Designing a minibinder against an archaeal CoA-binding protein

The target is a CoA-binding protein from Archaea.

Target sequence: MRIAIIGASKNREKFSNKAVRAYKENHHVVFPVNPNEREIEGLACYNSVFEIPLDIDAASIYLPPALGIKVADDIIKKKIKKVYLNPGSESDEIIRKLKKKRIQVLQECSIKAIGIDPEKYK

Starting minibinder: SVEDARAMLQELVRLARRPKPRNDKLIRKLIQNFFAYAEKNGLEEEIERFLQAAEKNPRLKKAYLKYLKSQ

Folding the sequences together gives this model.
């Protein structure tokens, strides 16, 4: 699966970094997205999901709701059909906006969604 | 999958055919994703296909050499 990790971090203690490592190690194609970073876990980091030059199957959001709503437009423009809203990223506004465009919204930890225990990553 | 590595390679070739500064930046980024994925998954044939494409395209070769220096 091709997945964008939105709000990816260089900080290995953060779940957004653990998500990059978990998906990469489990043979997914991973695109970290963070406009403040150039590289995360050996992968080029993109300024937005729209910059990624391939179709993307899913986005995993690790942003607080105020920032997450700004990214929703990019997800819609990229025609991403599946979105994970990790704990702390949820809001009624982003859920309604994405569902209006027939995007599947999963309110769950995206690491657990592929059967991986996040505590395996330090 | 092999299909994902080939999709990345096809996009690298397409970007390299167009002389735009934006494309050079995208090539450098996508080369990192390509090699991280292909090496992790042991996709030796796809790596060889990339090397053959880089021999034929100076922009792609330049970006590849820069990638090697950053490792």
């Amino acid at each position: 699966m091709r997945i964008a990790i939105i709000g990816a971090s260089k900080n290995r203690e953060k779940f957004s970094n653990k998500a990059v490592r978990a998906y990469k190690e489990n043979h997914h194609v991973v695109f970290p997205v963070n406009p403040n970073e150039r590289e995360i876990e050996g992968l080029a980091c993109y300024n937005s999901v729209f910059e990624i030059p391939l179709d993307i199957d899913a986005a995993s959001i690790y942003l607080p709701p105020a920032l997450g709503i700004k990214v929703a437009d990019d997800i819609i423009k990229k025609k991403i059909k599946k979105v994970y809203l990790n704990p702390g990223s949820e809001s009624d506004e982003i859920i309604r906006k994405l569902k209006k465009k027939r995007i599947q919204v999963l309110q769950e930890c995206s690491i657990k969604a592929i059967g991986i225990d996040p505590e395996k990553y330090k | 999958s092999v299909e994902d590595a080939r999709a990345m390679l096809q996009e690298l070739v397409r970007l390299a055919r167009r002389p735009k500064p934006r494309n050079d930046k995208l090539i450098r980024k996508l080369i990192q994703n390509f090699f991280a994925y292909a090496e992790k998954n042991g996709l030796e044939e796809e790596i060889e296909r990339f090397l053959q494409a880089a021999e034929k395209n100076p922009r792609l070769k330049k970006a590849y050499l820069k990638y090697l220096k950053s490792q």

Every structure and effect described here is a computed prediction, and none rests on a binding measurement.

The first variant swaps R to G at position 28, in the binder's second helix, and is predicted to be neutral. Neither residue makes lasting contact with the target, so the lost charge appears to matter little. The starting sequence remains the working design, the one on which each variant is built and against which it is judged.

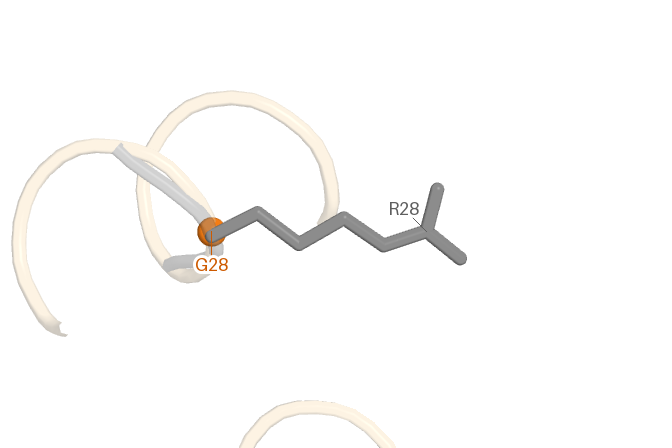
R to G at binder position 28, with no target residue near enough to draw; close-ups show old side chains in gray, new ones in orange and target residues in blue. In every panel, a dashed line is a polar contact in that particular model; the description keeps to bonds found in a majority of the models.

With A to W at position 7 and E to T at position 11, both in the first helix, predicted binding is weaker. Binder A7 only grazes target R2 and L54, whereas W7 rests against L54. T11 keeps the glutamate's contact with target P53 and adds L54, and binder L15 also reaches P53. This extra nonpolar contact does not explain the loss, and neither swap is kept.

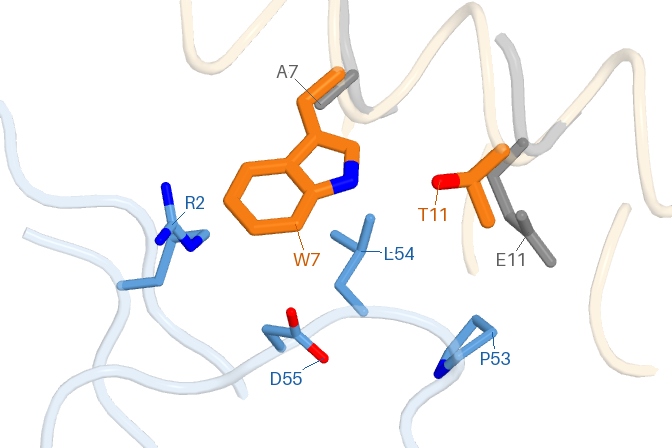
A to W at position 7 and E to T at position 11, beside target R2, P53, L54 and D55.

Combining K to R at position 29 with N to A at position 33, both in the second helix, is predicted to be strongly deleterious. In the working design, binder K29 lies against target A44 and Y46, hydrogen bonds to the C45 backbone and forms a salt bridge with E51. Binder N33 touches target F31 and hydrogen bonds to Y46 and the V30 backbone. The variant cannot be placed reliably on the target. Arginine keeps the charge but has a broader tip, and alanine has no hydrogen-bonding side chain, so either could be responsible.

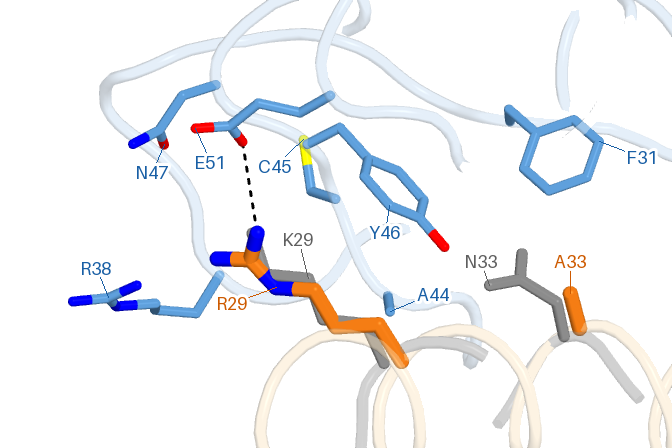
K to R at position 29 and N to A at position 33, with target F31, R38, A44, C45, Y46, N47 and E51.

A variant with L to V at position 26 and Y to S at position 37, again in the second helix, is expected to be a much weaker binder. Binder L26 leans on target E51, while V26 meets P53 instead. The ring of binder Y37 covers target H28 and V29, but the small serine only brushes V29. Binder N41 also stops resting against target H27, although binder K40 gains a hydrogen bond to the target K24 backbone. Loss of the ring is a plausible cause, and both swaps are discarded.

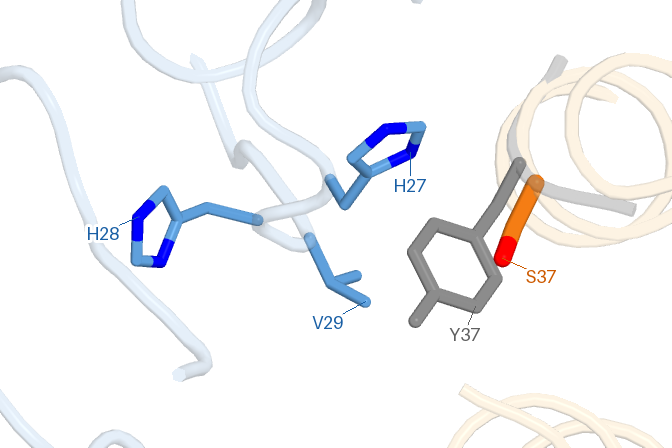
Y to S at position 37, next to target H27, H28 and V29.

Swapping D to Q at position 4 and E to R at position 11 is predicted to destabilize the complex greatly. In the first helix, binder D4 forms a salt bridge with target R2 and touches V29, while binder E11 rests on target P53. The variant adopts a different pose in which neither new residue holds on to the target. Removing the charge that pairs with R2 may contribute, though the charge reversal at position 11 could too.

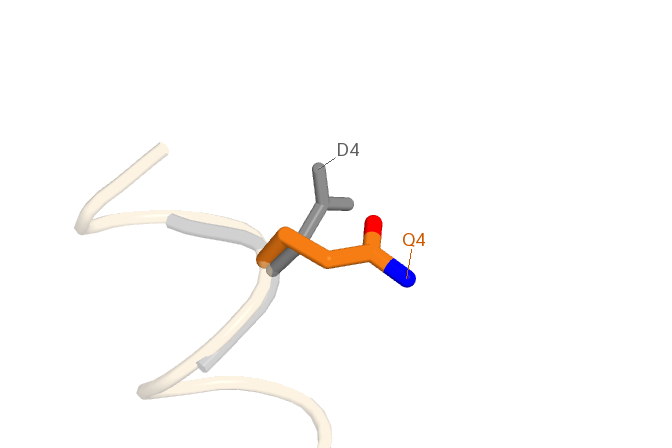
D to Q at position 4, with the old binder laid onto the new pose and no target residue near enough to draw.

The same positions next take D to E at position 4 and E to N at position 11, and this variant is predicted to bind far more weakly. Binder E4 keeps both the salt bridge with target R2 and the contact with V29. Binder N11 meets target L54 in place of P53, which binder L15 now touches, and binder N33 loses its hydrogen bond to the target V30 backbone. These modest shifts do not readily explain so large a drop, but they show that keeping the salt bridge is not enough.

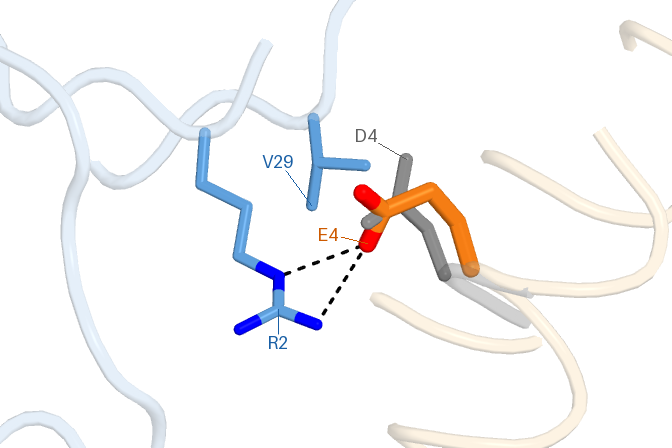
D to E at position 4, beside target R2 and V29.

A single swap, K to Q at position 40 in the second helix, is predicted to be beneficial. The lysine lies against target E25, whereas the neutral glutamine only skims target K24. Elsewhere, binder L15 gains target P53, and binder K29 settles against target E51. Binder N33 gives up target F31 and its hydrogen bonds to V30 and Y46, and now sits against L43 and A44, bonding to the A44 backbone. Removing a positive charge near K24 may help, or the benefit may come from this reseating. The variant becomes the working design.

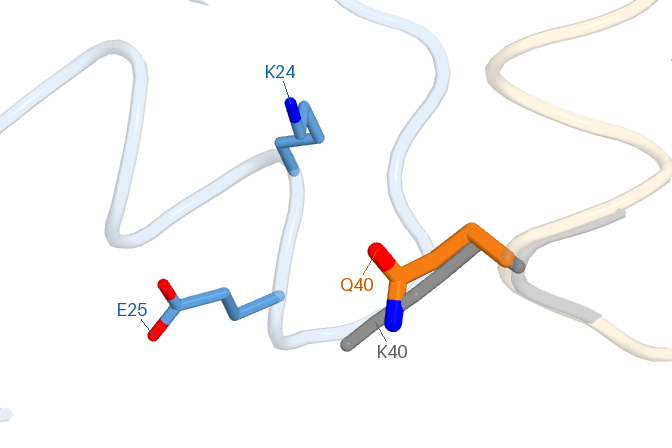
K to Q at position 40, near target K24 and E25.

Predicted binding is much weaker with A to N at position 7 and N to D at position 33. Like the alanine, binder N7 hardly reaches target R2 and L54. Binder D33 hydrogen bonds to target Y46 and the A44 backbone but no longer nestles against L43 and A44. Binder E11 gains target L54, while the recently acquired contacts of L15 and K29 disappear. A charge may be costly to bury at position 33, though the swap at position 7 cannot be excluded. Neither is kept.

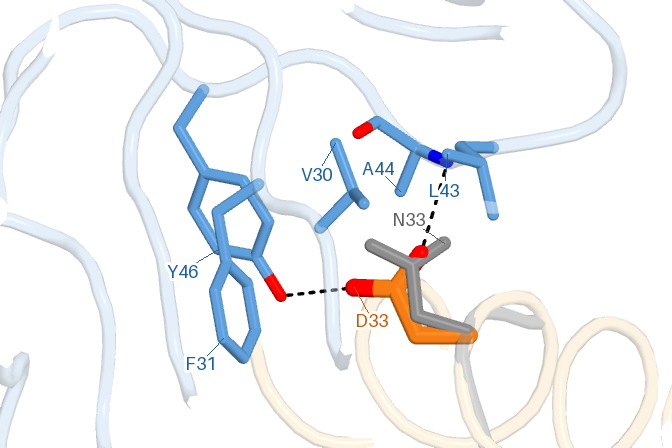
N to D at position 33, among target V30, F31, L43, A44 and Y46.

Pairing A to W at position 7 with N to L at position 33 is also predicted to be highly deleterious. No trustworthy arrangement of the complex emerges, so the new contacts are unknown. Leucine is close to asparagine in size but lacks the amide that hydrogen bonds to the target backbone. Tryptophan adds considerable bulk near target R2 and L54 and may share the blame.

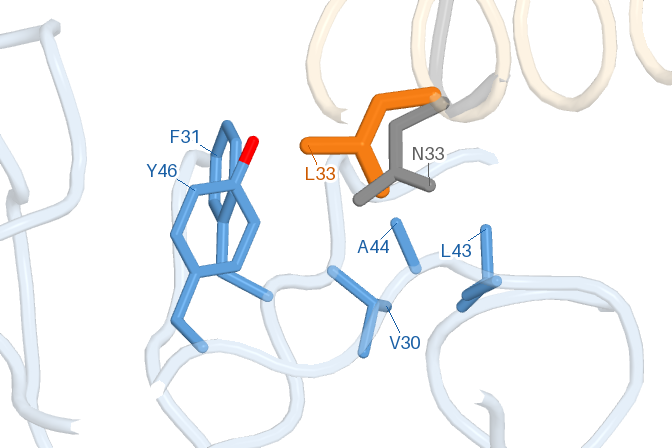
N to L at position 33, with the variant laid onto the earlier design's pose beside target V30, F31, L43, A44 and Y46.

With S to M at position 1, in the binder's N-terminal loop, and L to V at position 9, in the first helix, the variant is predicted to bind more tightly. The serine has no regular partner, but the longer, nonpolar methionine reaches the ring of target H27. Position 9 stays off the target with either side chain, and binder E11 adds contact with target L54. The gain could come from M1 or indirectly from V9, and both enter the working design.

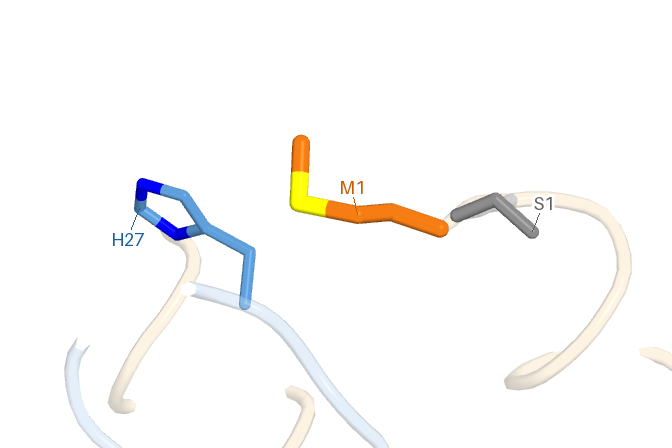
S to M at position 1, beside target H27.

Swapping M to Y at position 8, in the first helix, and Y to T at position 37 is predicted to destabilize the complex severely. Binder M8 touches target V29, and Y8 extends this to F31 and L54. Binder Y37 by now hydrogen bonds to the target H27 backbone as well as covering H28 and V29, and the short threonine does none of this. Binder L30 gains target P53, while K29 fits less closely against target E51. The result again suggests that the ring at position 37 matters, and the working design stands.

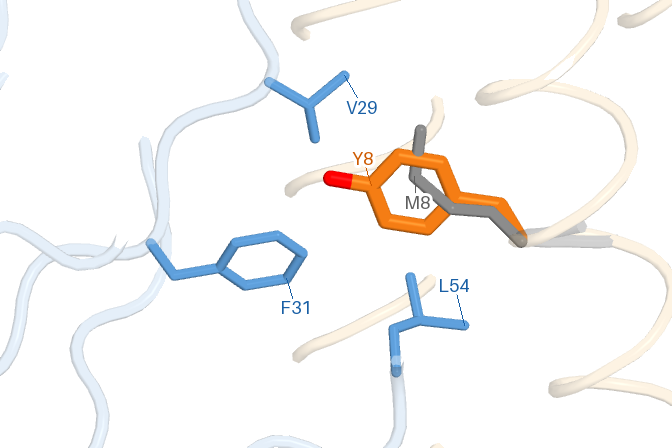
M to Y at position 8, with target V29, F31 and L54.

The swap A to S at position 16, in the first helix, leaves predicted binding essentially unchanged. Neither small side chain engages the target, so the added hydroxyl has no evident partner there. The alanine stays.

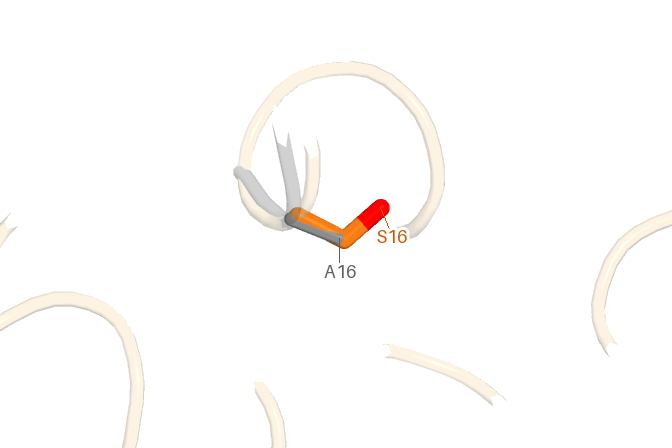
A to S at position 16, with no target residue near enough to draw.

A variant carrying E to M at position 11 and N to Y at position 33 is expected to be a far weaker binder. Its position on the target is too uncertain to assign contacts. Methionine could in principle lie against target P53 and L54 as the glutamate does. The likelier difficulty is fitting a large ring where the compact asparagine meets target L43 and A44, although the swaps are not separated.

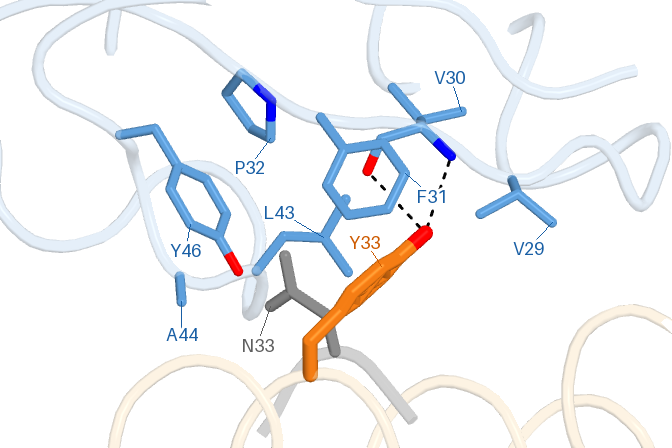
N to Y at position 33, with target V29, V30, F31, P32, L43, A44 and Y46.

On its own, N to M at position 33 is predicted to be deleterious. Binder M33 keeps target L43 and A44 and adds F31 and Y46, but loses the hydrogen bond to the A44 backbone. Wider contact apparently does not repay that loss. Together with the alanine, aspartate, leucine and tyrosine variants, this suggests that the site prefers a small, uncharged hydrogen-bonding group. N33 is retained.

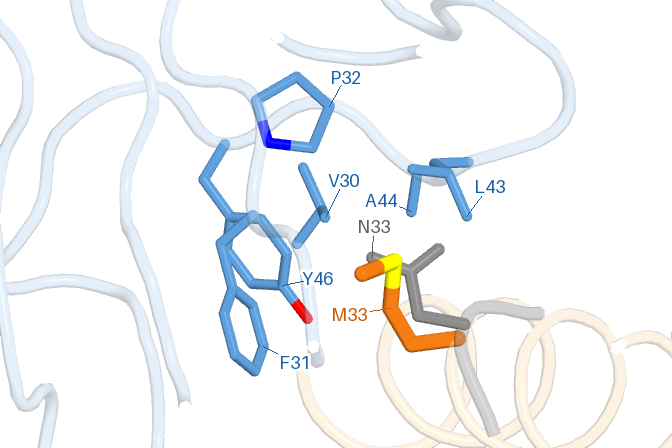
N to M at position 33, among target V30, F31, P32, L43, A44 and Y46.

Predicted binding is far weaker with D to L at position 4 and Y to V at position 37. The model finds no dependable way to seat this variant. Leucine cannot form a salt bridge with target R2, and valine has neither the reach nor the hydroxyl that tyrosine brings to target H27, H28 and V29. Either loss could account for the result.

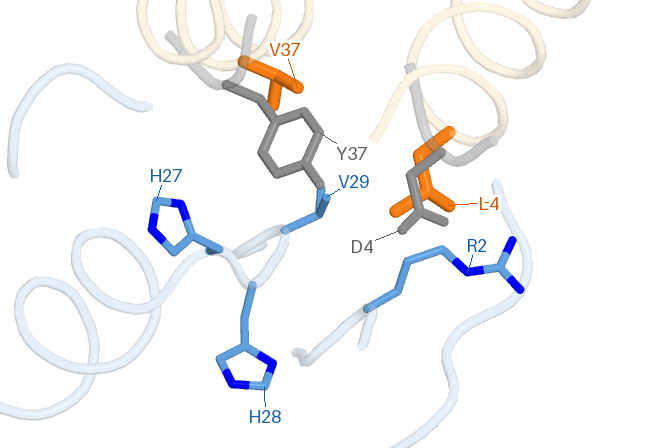
D to L at position 4 and Y to V at position 37, with target R2, H27, H28 and V29.

Alone, E to V at position 11 is predicted to be neutral. Valine rests on target P53 and L54 just as glutamate does, suggesting that this nonpolar patch needs carbon contact and has little use for the charge. Binder L30 gains target L54, while binder K29 and N33 draw back from target E51 and L43, respectively. With no net gain, E11 stays.

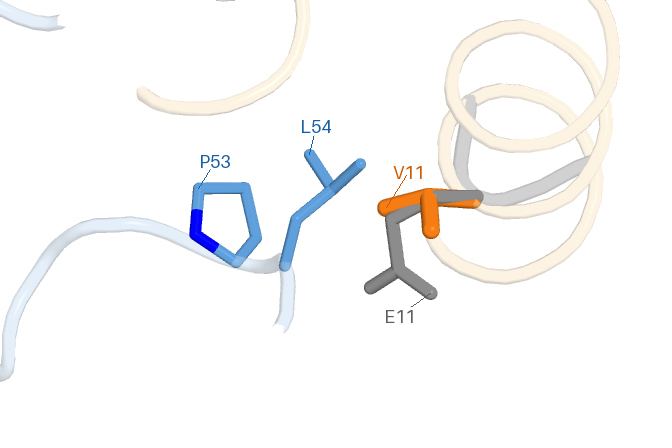
E to V at position 11, beside target P53 and L54.

Swapping M to G at position 1 and R to Q at position 49, in the third helix, has no clear effect on predicted binding. Glycine gives up the contact with target H27, and binder Y37 loses its hydrogen bond to that residue's backbone. Position 49 is away from the target in both designs. Both lost interactions therefore seem dispensable, which cautions against crediting M1 for the earlier gain. The working design is unchanged.

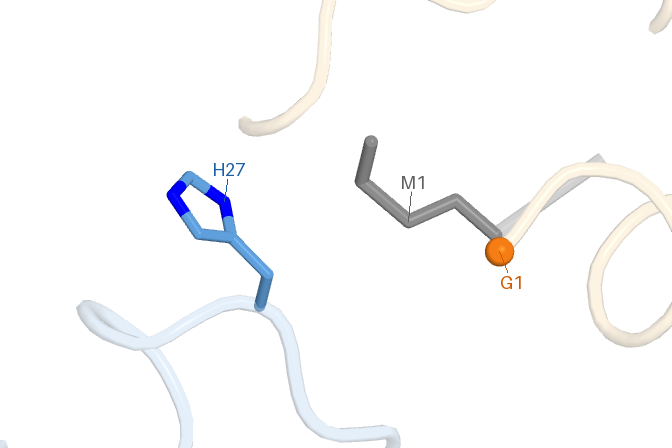
M to G at position 1, near target H27.

With Q to E at position 32 and Q to T at position 40, both in the second helix, the variant is predicted to bind more weakly. Binder Q32 touches target A44 and hydrogen bonds to E39 and the G42 backbone. E32 keeps A44, bonds to its backbone and gains a salt bridge with target R38, but brings a negative charge close to target E39. Binder T40, like the glutamine, only skims target K24. Binder N33 shifts from target L43 back to F31 and Y46, and L15 and K29 lose their added contacts. Repulsion from E39 is a plausible cause, though T40 may contribute, and neither swap is kept.

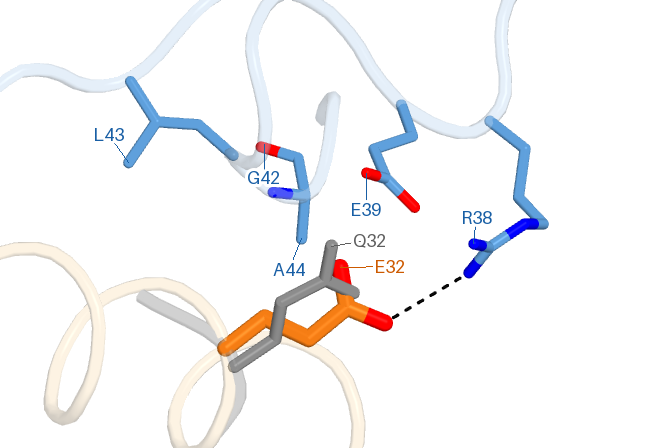
Q to E at position 32, with target R38, E39, G42, L43 and A44.

The best design overall carries S to M at position 1, L to V at position 9 and K to Q at position 40. Its interface is modelled with confidence, and it is expected to be a stronger binder than the starting sequence.

Final minibinder: MVEDARAMVQELVRLARRPKPRNDKLIRKLIQNFFAYAEQNGLEEEIERFLQAAEKNPRLKKAYLKYLKSQ

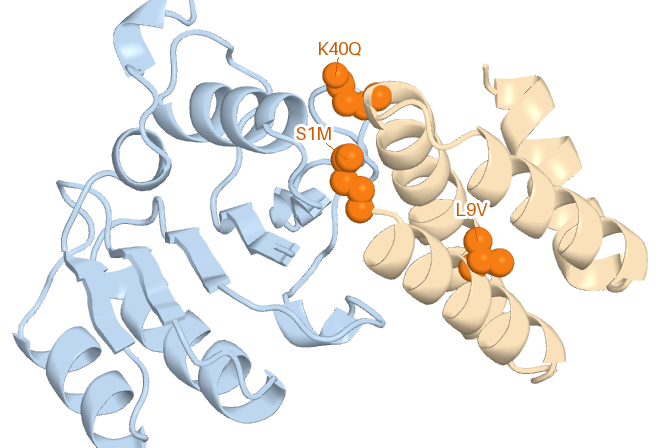
The final complex, with the target in pale blue, the binder in pale orange and side chains that differ from the start as orange spheres.

For this target, the predictions favor an interface centered on the binder's second helix. Position 33 is best served by asparagine, compact and able to hydrogen bond to the target backbone. The modelled complex also draws on lysine at 29 for target E51 and the C45 backbone, a neutral amide at 32 beside target E39, and an aromatic ring at 37 over target H28 and V29, although these positions change only in paired swaps. Glutamine is favored over lysine at 40. Binder L26 and N41, never varied alone, add contacts with target E51 and H27.

On the first helix, the predictions favor keeping aspartate at 4 opposite target R2, with M8 against target V29 and L15 against target P53. Position 11 accepts glutamate or valine against target P53 and L54, while positions 1, 16, 28 and 49 appear tolerant of the swaps tried. The changes to avoid are replacing N33, shrinking Y37, placing a negative charge beside target E39, and adding bulk merely to touch more of the target.